Side-chain replacements in a minibinder against a Sulfitobacter DUF1795 domain-containing protein

The starting design was a 64-residue minibinder that lay with its first and third helices against strands and loops of a DUF1795 domain-containing protein from Sulfitobacter. All structures and binding effects here are model predictions, and experiments might show otherwise.

Target: MFRNFFAACLLSIFTQPVLAADVLPECSRAGPGLTFCAGADFTRIDKGQNKGISYWLHPKGFISKVLAEKGGALTVTQQAIEARIIEMIDARAGAVGQNFEFIDLDSRSINGAPFGTLTYRLAGPNKSTTVLHSYAALNGVLVQVLSQMSPRSTAEDAAALRHAHFAAVGALKPIGPEAEL

Starting design: MPEDVSSEVKSFAENLLRSLEEDGGPELAEEFRERLDRAEDEEEFREIIVELYDAAMLAYLNSD

In silico complex, binder last:
């Protein structure tokens, strides 16, 4: 029986659609124990792997800030994530004052990890910008992703911002030292 | 200005400088342009861009 031949054919089929996979999405370190795997969709605009903060530019001019810190054995429940996001809403509202407008709080699982995502608007007298802020724990790494429009982005860009934000969140992968090679 | 900064990053920085000049005035935009021009490596250039982004966004939101 030629079972190994069928497995090889599946790998060849896998590698044949791989015209795109010969150009695998590039992964970069985004902080301690964290990689970012969305190569062609984002351009890195910092080198601060050691600082636990990285900045990623989307082709439409959106910036995603990724914060990563090793938090030890944080228990990852949906309720704990939501409680942390509520604390961050309070801190953010305090920092920006009456210009903060809450839009949405969304709780979902992304790549098997619970994420809470806050959507809010920062508003000036005649201008505003939309921000998405996600918080999660990924295998002992506390992660925040904050995605924001550029100045002079249009209202039509809000759906694209949301799409880009969740592409960034979905690109995060926790990694240990032995996986770095 | 570092040679190996991608055209996408340079274009982004120029757009931010233009926006900051319009919303925050020419003096602050020129200060950021001079800092970008003096940057010795890609890391310094990119750190200045992050500061520029924050400044441009704040000026935009506070503009009339």

In helix 1, Phe12 rested on target Leu57 and Ile63, Leu16 met target Pro151, and Ser19, Glu22 and Asp23 made polar contacts with target Arg152. Helix 3 ran from salt bridges with target Lys47 and Lys51, past target Tyr55, to the target's Lys127–Thr129 and Met149–Arg152 segments. Each variant was made from, and compared with, the best design so far, termed the incumbent. All replacements were in the binder.

1. F12I, Y53F and L61V altered Phe12, on target Leu57 and Ile63; Tyr53, which touched target Ile63 and hydrogen-bonded to the Met149 backbone; and Leu61, on target Lys127–Thr129. Modelled with the target, this variant was seemingly a far weaker binder and was dropped. It had no reliable placement. Smaller side chains and the missing hydroxyl may have loosened several anchors together.

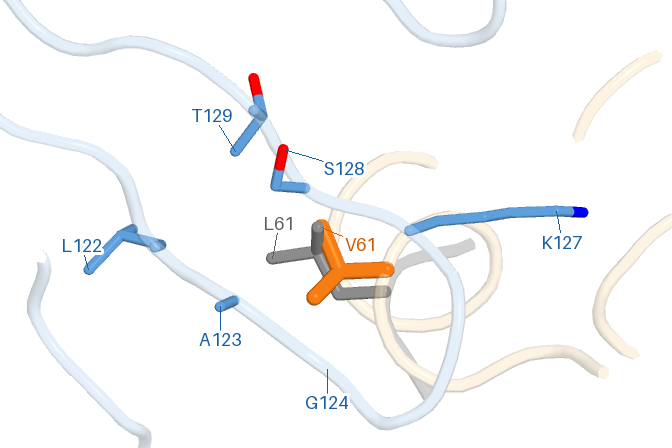
L61V near target Leu122 and Lys127–Thr129, with the old side chain gray, the new one orange and target residues blue. These views use one predicted model apiece and draw its polar contacts as dashes; a bond that most other predictions lack is treated as absent in the text.

2. D23S and Y53T replaced Asp23, salt-bridged to target Arg152, and again Tyr53. The predicted effect on binding was strongly destabilizing, and the incumbent stood. No trustworthy complex emerged. Serine lacks the charge, and threonine is probably too short to reproduce the tyrosine's contacts.

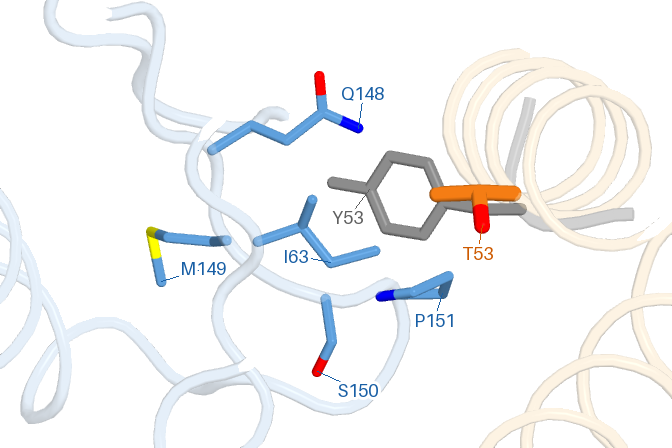
Y53T with target Ile63 and Gln148–Pro151.

3. V9H, Y53H and Y60Q changed Val9, which grazed target Thr43 and Ile45, along with Tyr53 and Tyr60, the latter lying on target Lys127, Pro151 and Arg152. The modelled interface was plausibly much less stable, and the variant was discarded. Its position remained uncertain. All variants so far had lost Tyr53, implicating that residue without isolating it.

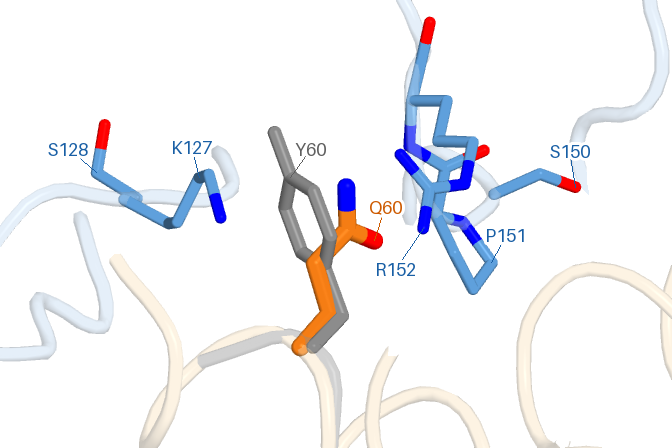
Y60Q, laid onto the earlier design's pose, with target Lys127, Pro151 and Arg152.

4. N15D, E43D and R46Y replaced Asn15, which had no steady contact; Glu43, paired with target Lys51; and Arg46, which lay on target Ile45 and Asp46 and hydrogen-bonded to the Arg44 backbone. The variant was predicted to bind more strongly and became the incumbent. Tyr46 kept the packing without the hydrogen bond, Asp43 met target Lys47, and Asp15 brushed target Arg152, to which Ser19 no longer bonded. A ring over the isoleucine and an acid near the arginine could each have helped.

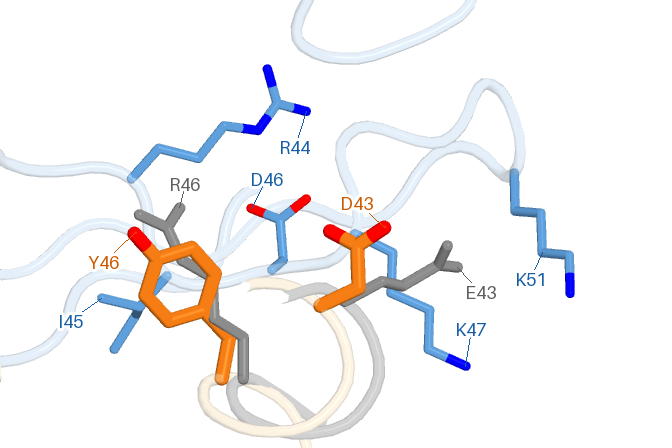
R46Y and E43D with target Arg44–Lys47 and Lys51.

5. D23N and V50I changed Asp23, by now without a steady partner, and Val50, which sat on target Tyr55. The pair was computed to stabilize binding and was carried forward. Ile50 reached target Ile45 as well as Tyr55, while Asn23 only skimmed target Lys127. The extra carbon probably filled the hydrophobic patch better, although it was not tested alone.

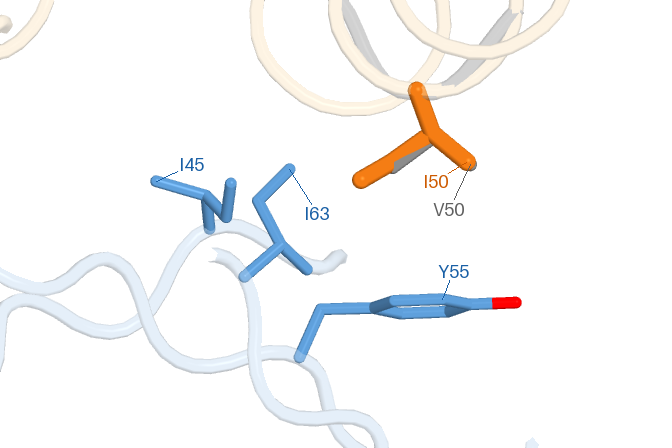
V50I with target Ile45, Tyr55 and Ile63.

6. E8H and S19A replaced Glu8, which lacked a lasting contact, and Ser19, which lightly touched target Pro151 and Arg152. The predicted interface was about as stable as before, so the incumbent was kept. His8 settled on target Leu57 and Pro59, and Ala19 on target Pro151 and Arg152. These added contacts brought no evident gain.

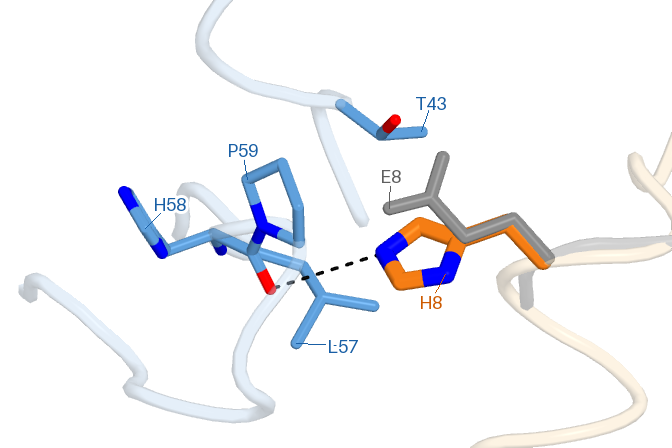
E8H with target Thr43 and Leu57–Pro59.

7. E8H and R18I combined the same change at Glu8 with replacement of Arg18, whose positive charge lay close to target Arg152. In the model, the variant seemed no different as a binder and was not adopted. His8 again met target Leu57 and Pro59, and Ile18 grazed Arg152. Any repulsion between the arginines may have been cheap, as exposed, flexible side chains can move apart.

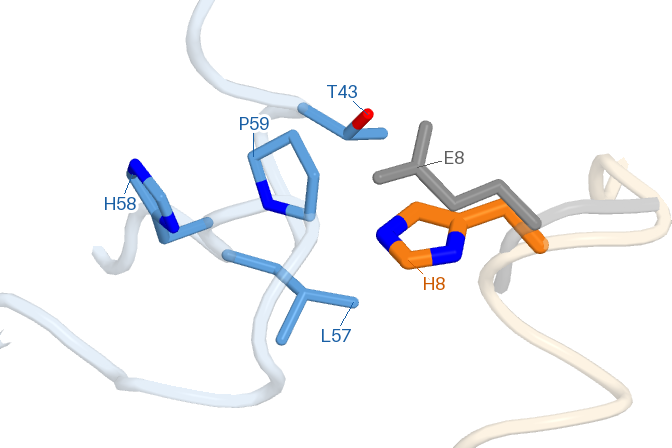
E8H beside target Leu57, His58 and Pro59.

8. R18I, D54E and M57V altered Arg18, the unengaged Asp54, and Met57, which spanned target Thr129, Ser150 and Pro151. The set was predicted to destabilize binding and was rejected. Val57 retained only target Pro151, while Glu54 and Ile18 skimmed target Arg92 and Arg152, respectively, and Ser19 came to rest on Arg152. Since R18I had been tolerated in variant 7, losing methionine's reach was a likely cause.

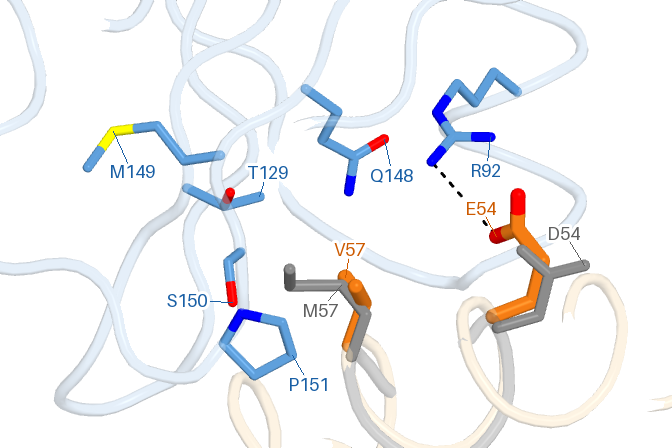
M57V and D54E with target Arg92, Thr129 and Gln148–Pro151.

9. F12Q and R18W replaced Phe12, then covering target Leu57, Gly61 and Ile63, and Arg18 beside target Arg152. The computed interface was plausibly less stable, leaving the incumbent in place. Gln12 kept target Leu57 and hydrogen-bonded to the Pro59 backbone, and Trp18 hardly met Arg152. Tyr53 gained a bond to the target's Gln148 backbone, but Ile50 left target Ile45. The new hydrogen bonds apparently did not repay the lost hydrophobic cover.

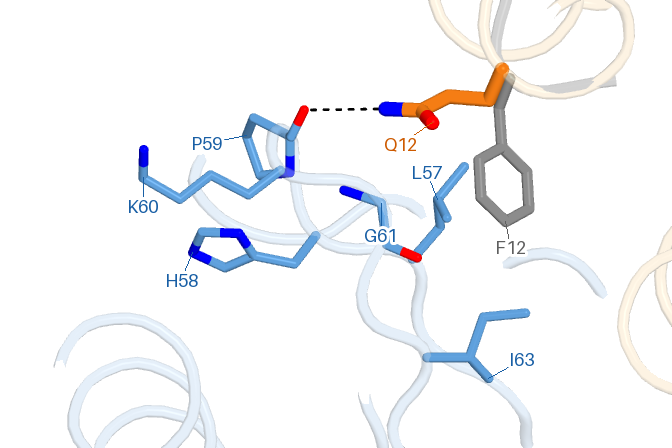
F12Q with target Leu57–Gly61 and Ile63.

10. E8G and D15P changed Glu8, which had no regular partner, and Asp15, now resting against target Arg152. The modelled variant appeared a much weaker binder and was set aside. Gly8 grazed target Leu57 and Pro15 held no contact, although Asn23 bonded to target Lys127 and Met57 reached target Gln148. Glycine and proline both disfavor helices, so helix 1 may have suffered beyond losing its acid near Arg152.

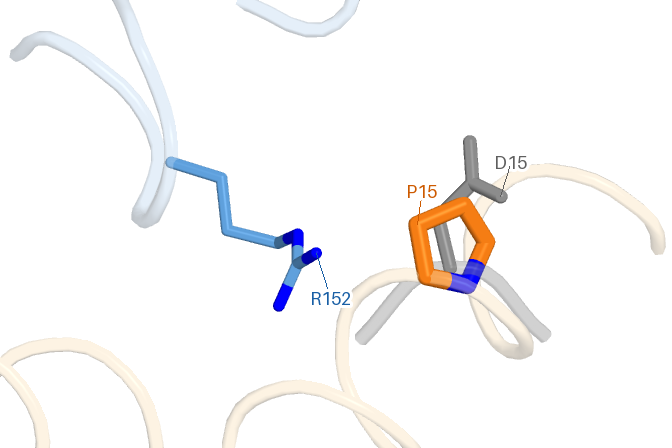
D15P with target Arg152.

11. F12M, L16P and A56Y replaced Phe12 on its hydrophobic patch, Leu16 on target Pro151, and Ala56, which just touched that proline. The prediction was a large loss of binding, and none was retained. No dependable pose was obtained. Proline could have distorted helix 1, and tyrosine could have crowded the space near target Pro151.

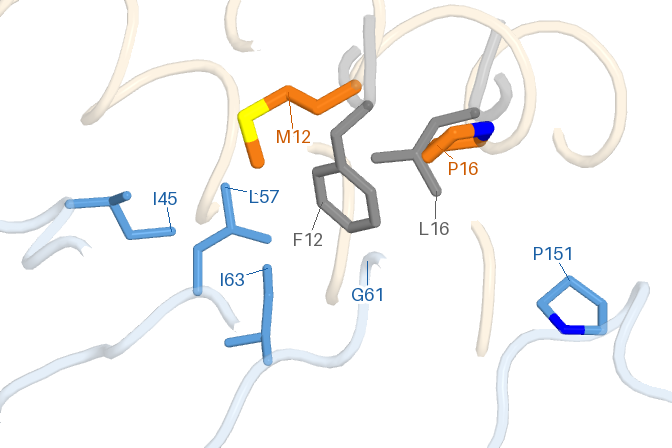
F12M and L16P with target Ile45, Leu57, Gly61, Ile63 and Pro151.

12. R18A, Y46K and Y60D changed Arg18 near target Arg152, Tyr46 on target Ile45 and Asp46, and Tyr60 on target Lys127 and Pro151. The resulting interface was predicted to be less stable, and the incumbent remained. Ala18 brushed Arg152. Lys46 and Asp60 kept their predecessors' neighbors, adding a hydrogen bond to the target's Arg44 backbone and a salt bridge to its Lys127, respectively. However, Val9, Phe12 and Glu22 lost target Ile45, Gly61 and Arg152, in that order. The broad rings may have seated the binder better than charged groups did.

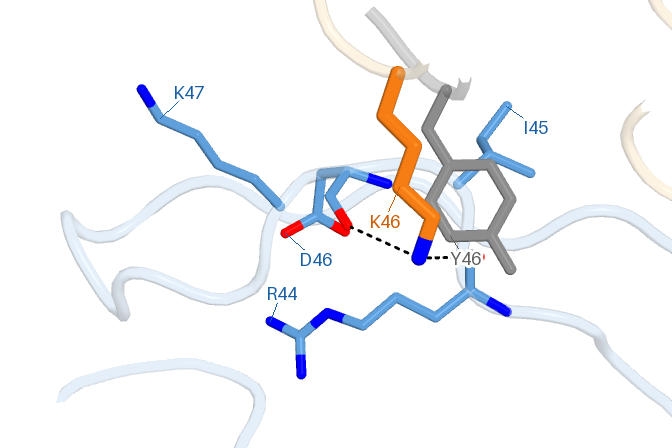
Y46K with target Arg44–Lys47.

13. F12A, R18V and Y46L replaced Phe12, on target Leu57, Gly61 and Ile63, together with Arg18 and Tyr46. The variant was expected to bind far more weakly and was dropped. Ala12 touched only target Leu57, Leu46 only target Ile45, and Val18 scarcely met target Arg152. Val9 also left Ile45. Removing both rings probably left this hydrophobic surface poorly covered.

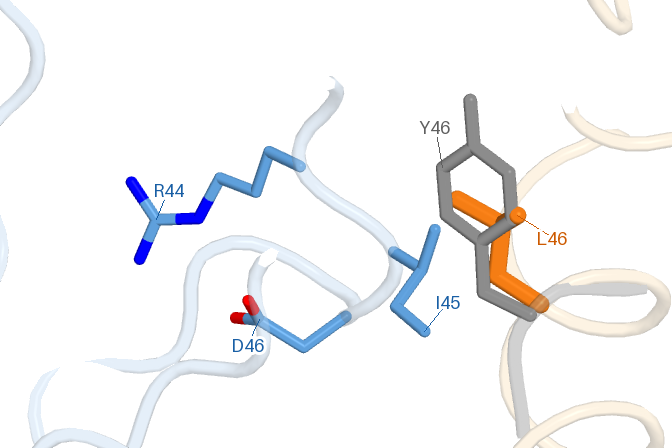
Y46L with target Arg44, Ile45 and Asp46.

14. E22D, E44T and D64E altered Glu22, salt-bridged to target Arg152; Glu44, which held no contact; and Asp64, which had a backbone hydrogen bond to target Asn126. The computed effect on binding was roughly neutral, and the incumbent stayed. Asp22 and Thr44 had no steady partners, Glu64 skimmed target Asn126 and Lys127, and Tyr53 gained target Pro151. The lost polar links were perhaps worth little, or were offset by that packing.

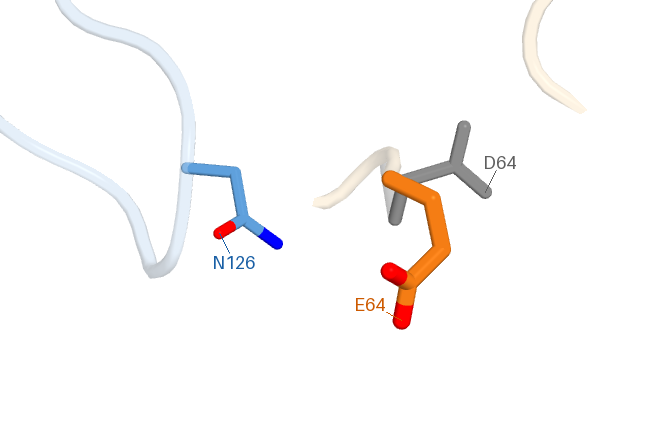
D64E with target Asn126.

15. E47Q and L61Y replaced Glu47, which had no steady partner, and Leu61, nestled against target Leu122, Ser128 and Thr129. The modelled interface was plausibly less stable, and the variant was not kept. Gln47 hydrogen-bonded to target Asn50, but Tyr61 retained only target Thr129. Helix 1 contacts also rearranged, with Phe12 trading target Gly61 for Ile45. Tyrosine may have been too bulky for the leucine's site.

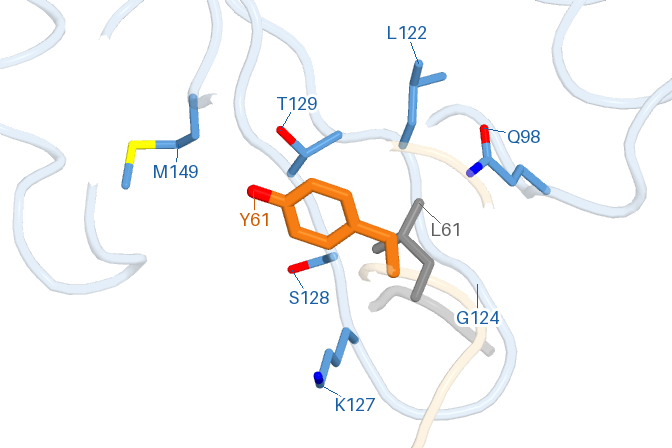
L61Y with target Gln98, Leu122, Lys127–Thr129 and Met149.

The best design was variant 5, carrying N15D, D23N, E43D, R46Y and V50I. It had a confidently modelled interface and was predicted to bind far better than the start.

Final design: MPEDVSSEVKSFAEDLLRSLEENGGPELAEEFRERLDRAEDEDEFYEIIIELYDAAMLAYLNSD

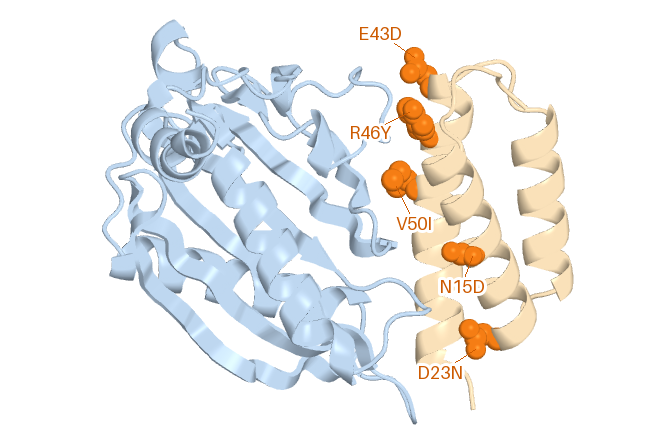
The final complex, with the target pale blue, the binder pale orange and side chains that differ from the start as orange spheres.

The predictions favored broad hydrophobic cover of the target's Ile45, Tyr55, Leu57 and Ile63, supplied by aromatic rings at binder positions 12 and 46, isoleucine at 50 and valine at 9. Further along, they favored Tyr53 bonding to the target's Met149 backbone, Leu16, a long Met57 and an aromatic Tyr60 around target Pro151, and a medium-sized leucine at 61 against target Leu122 and Thr129. Acids at 15 and 43 suited target Arg152 and Lys47, whereas positions 18, 19, 22 and 64 tolerated some change. The predictions disfavored proline within helix 1, shrinking the hydrophobic anchors, a bulky ring at 61, and exchanging aromatic packing for polar bonds. Because every variant combined replacements, these preferences for individual positions remain inferences.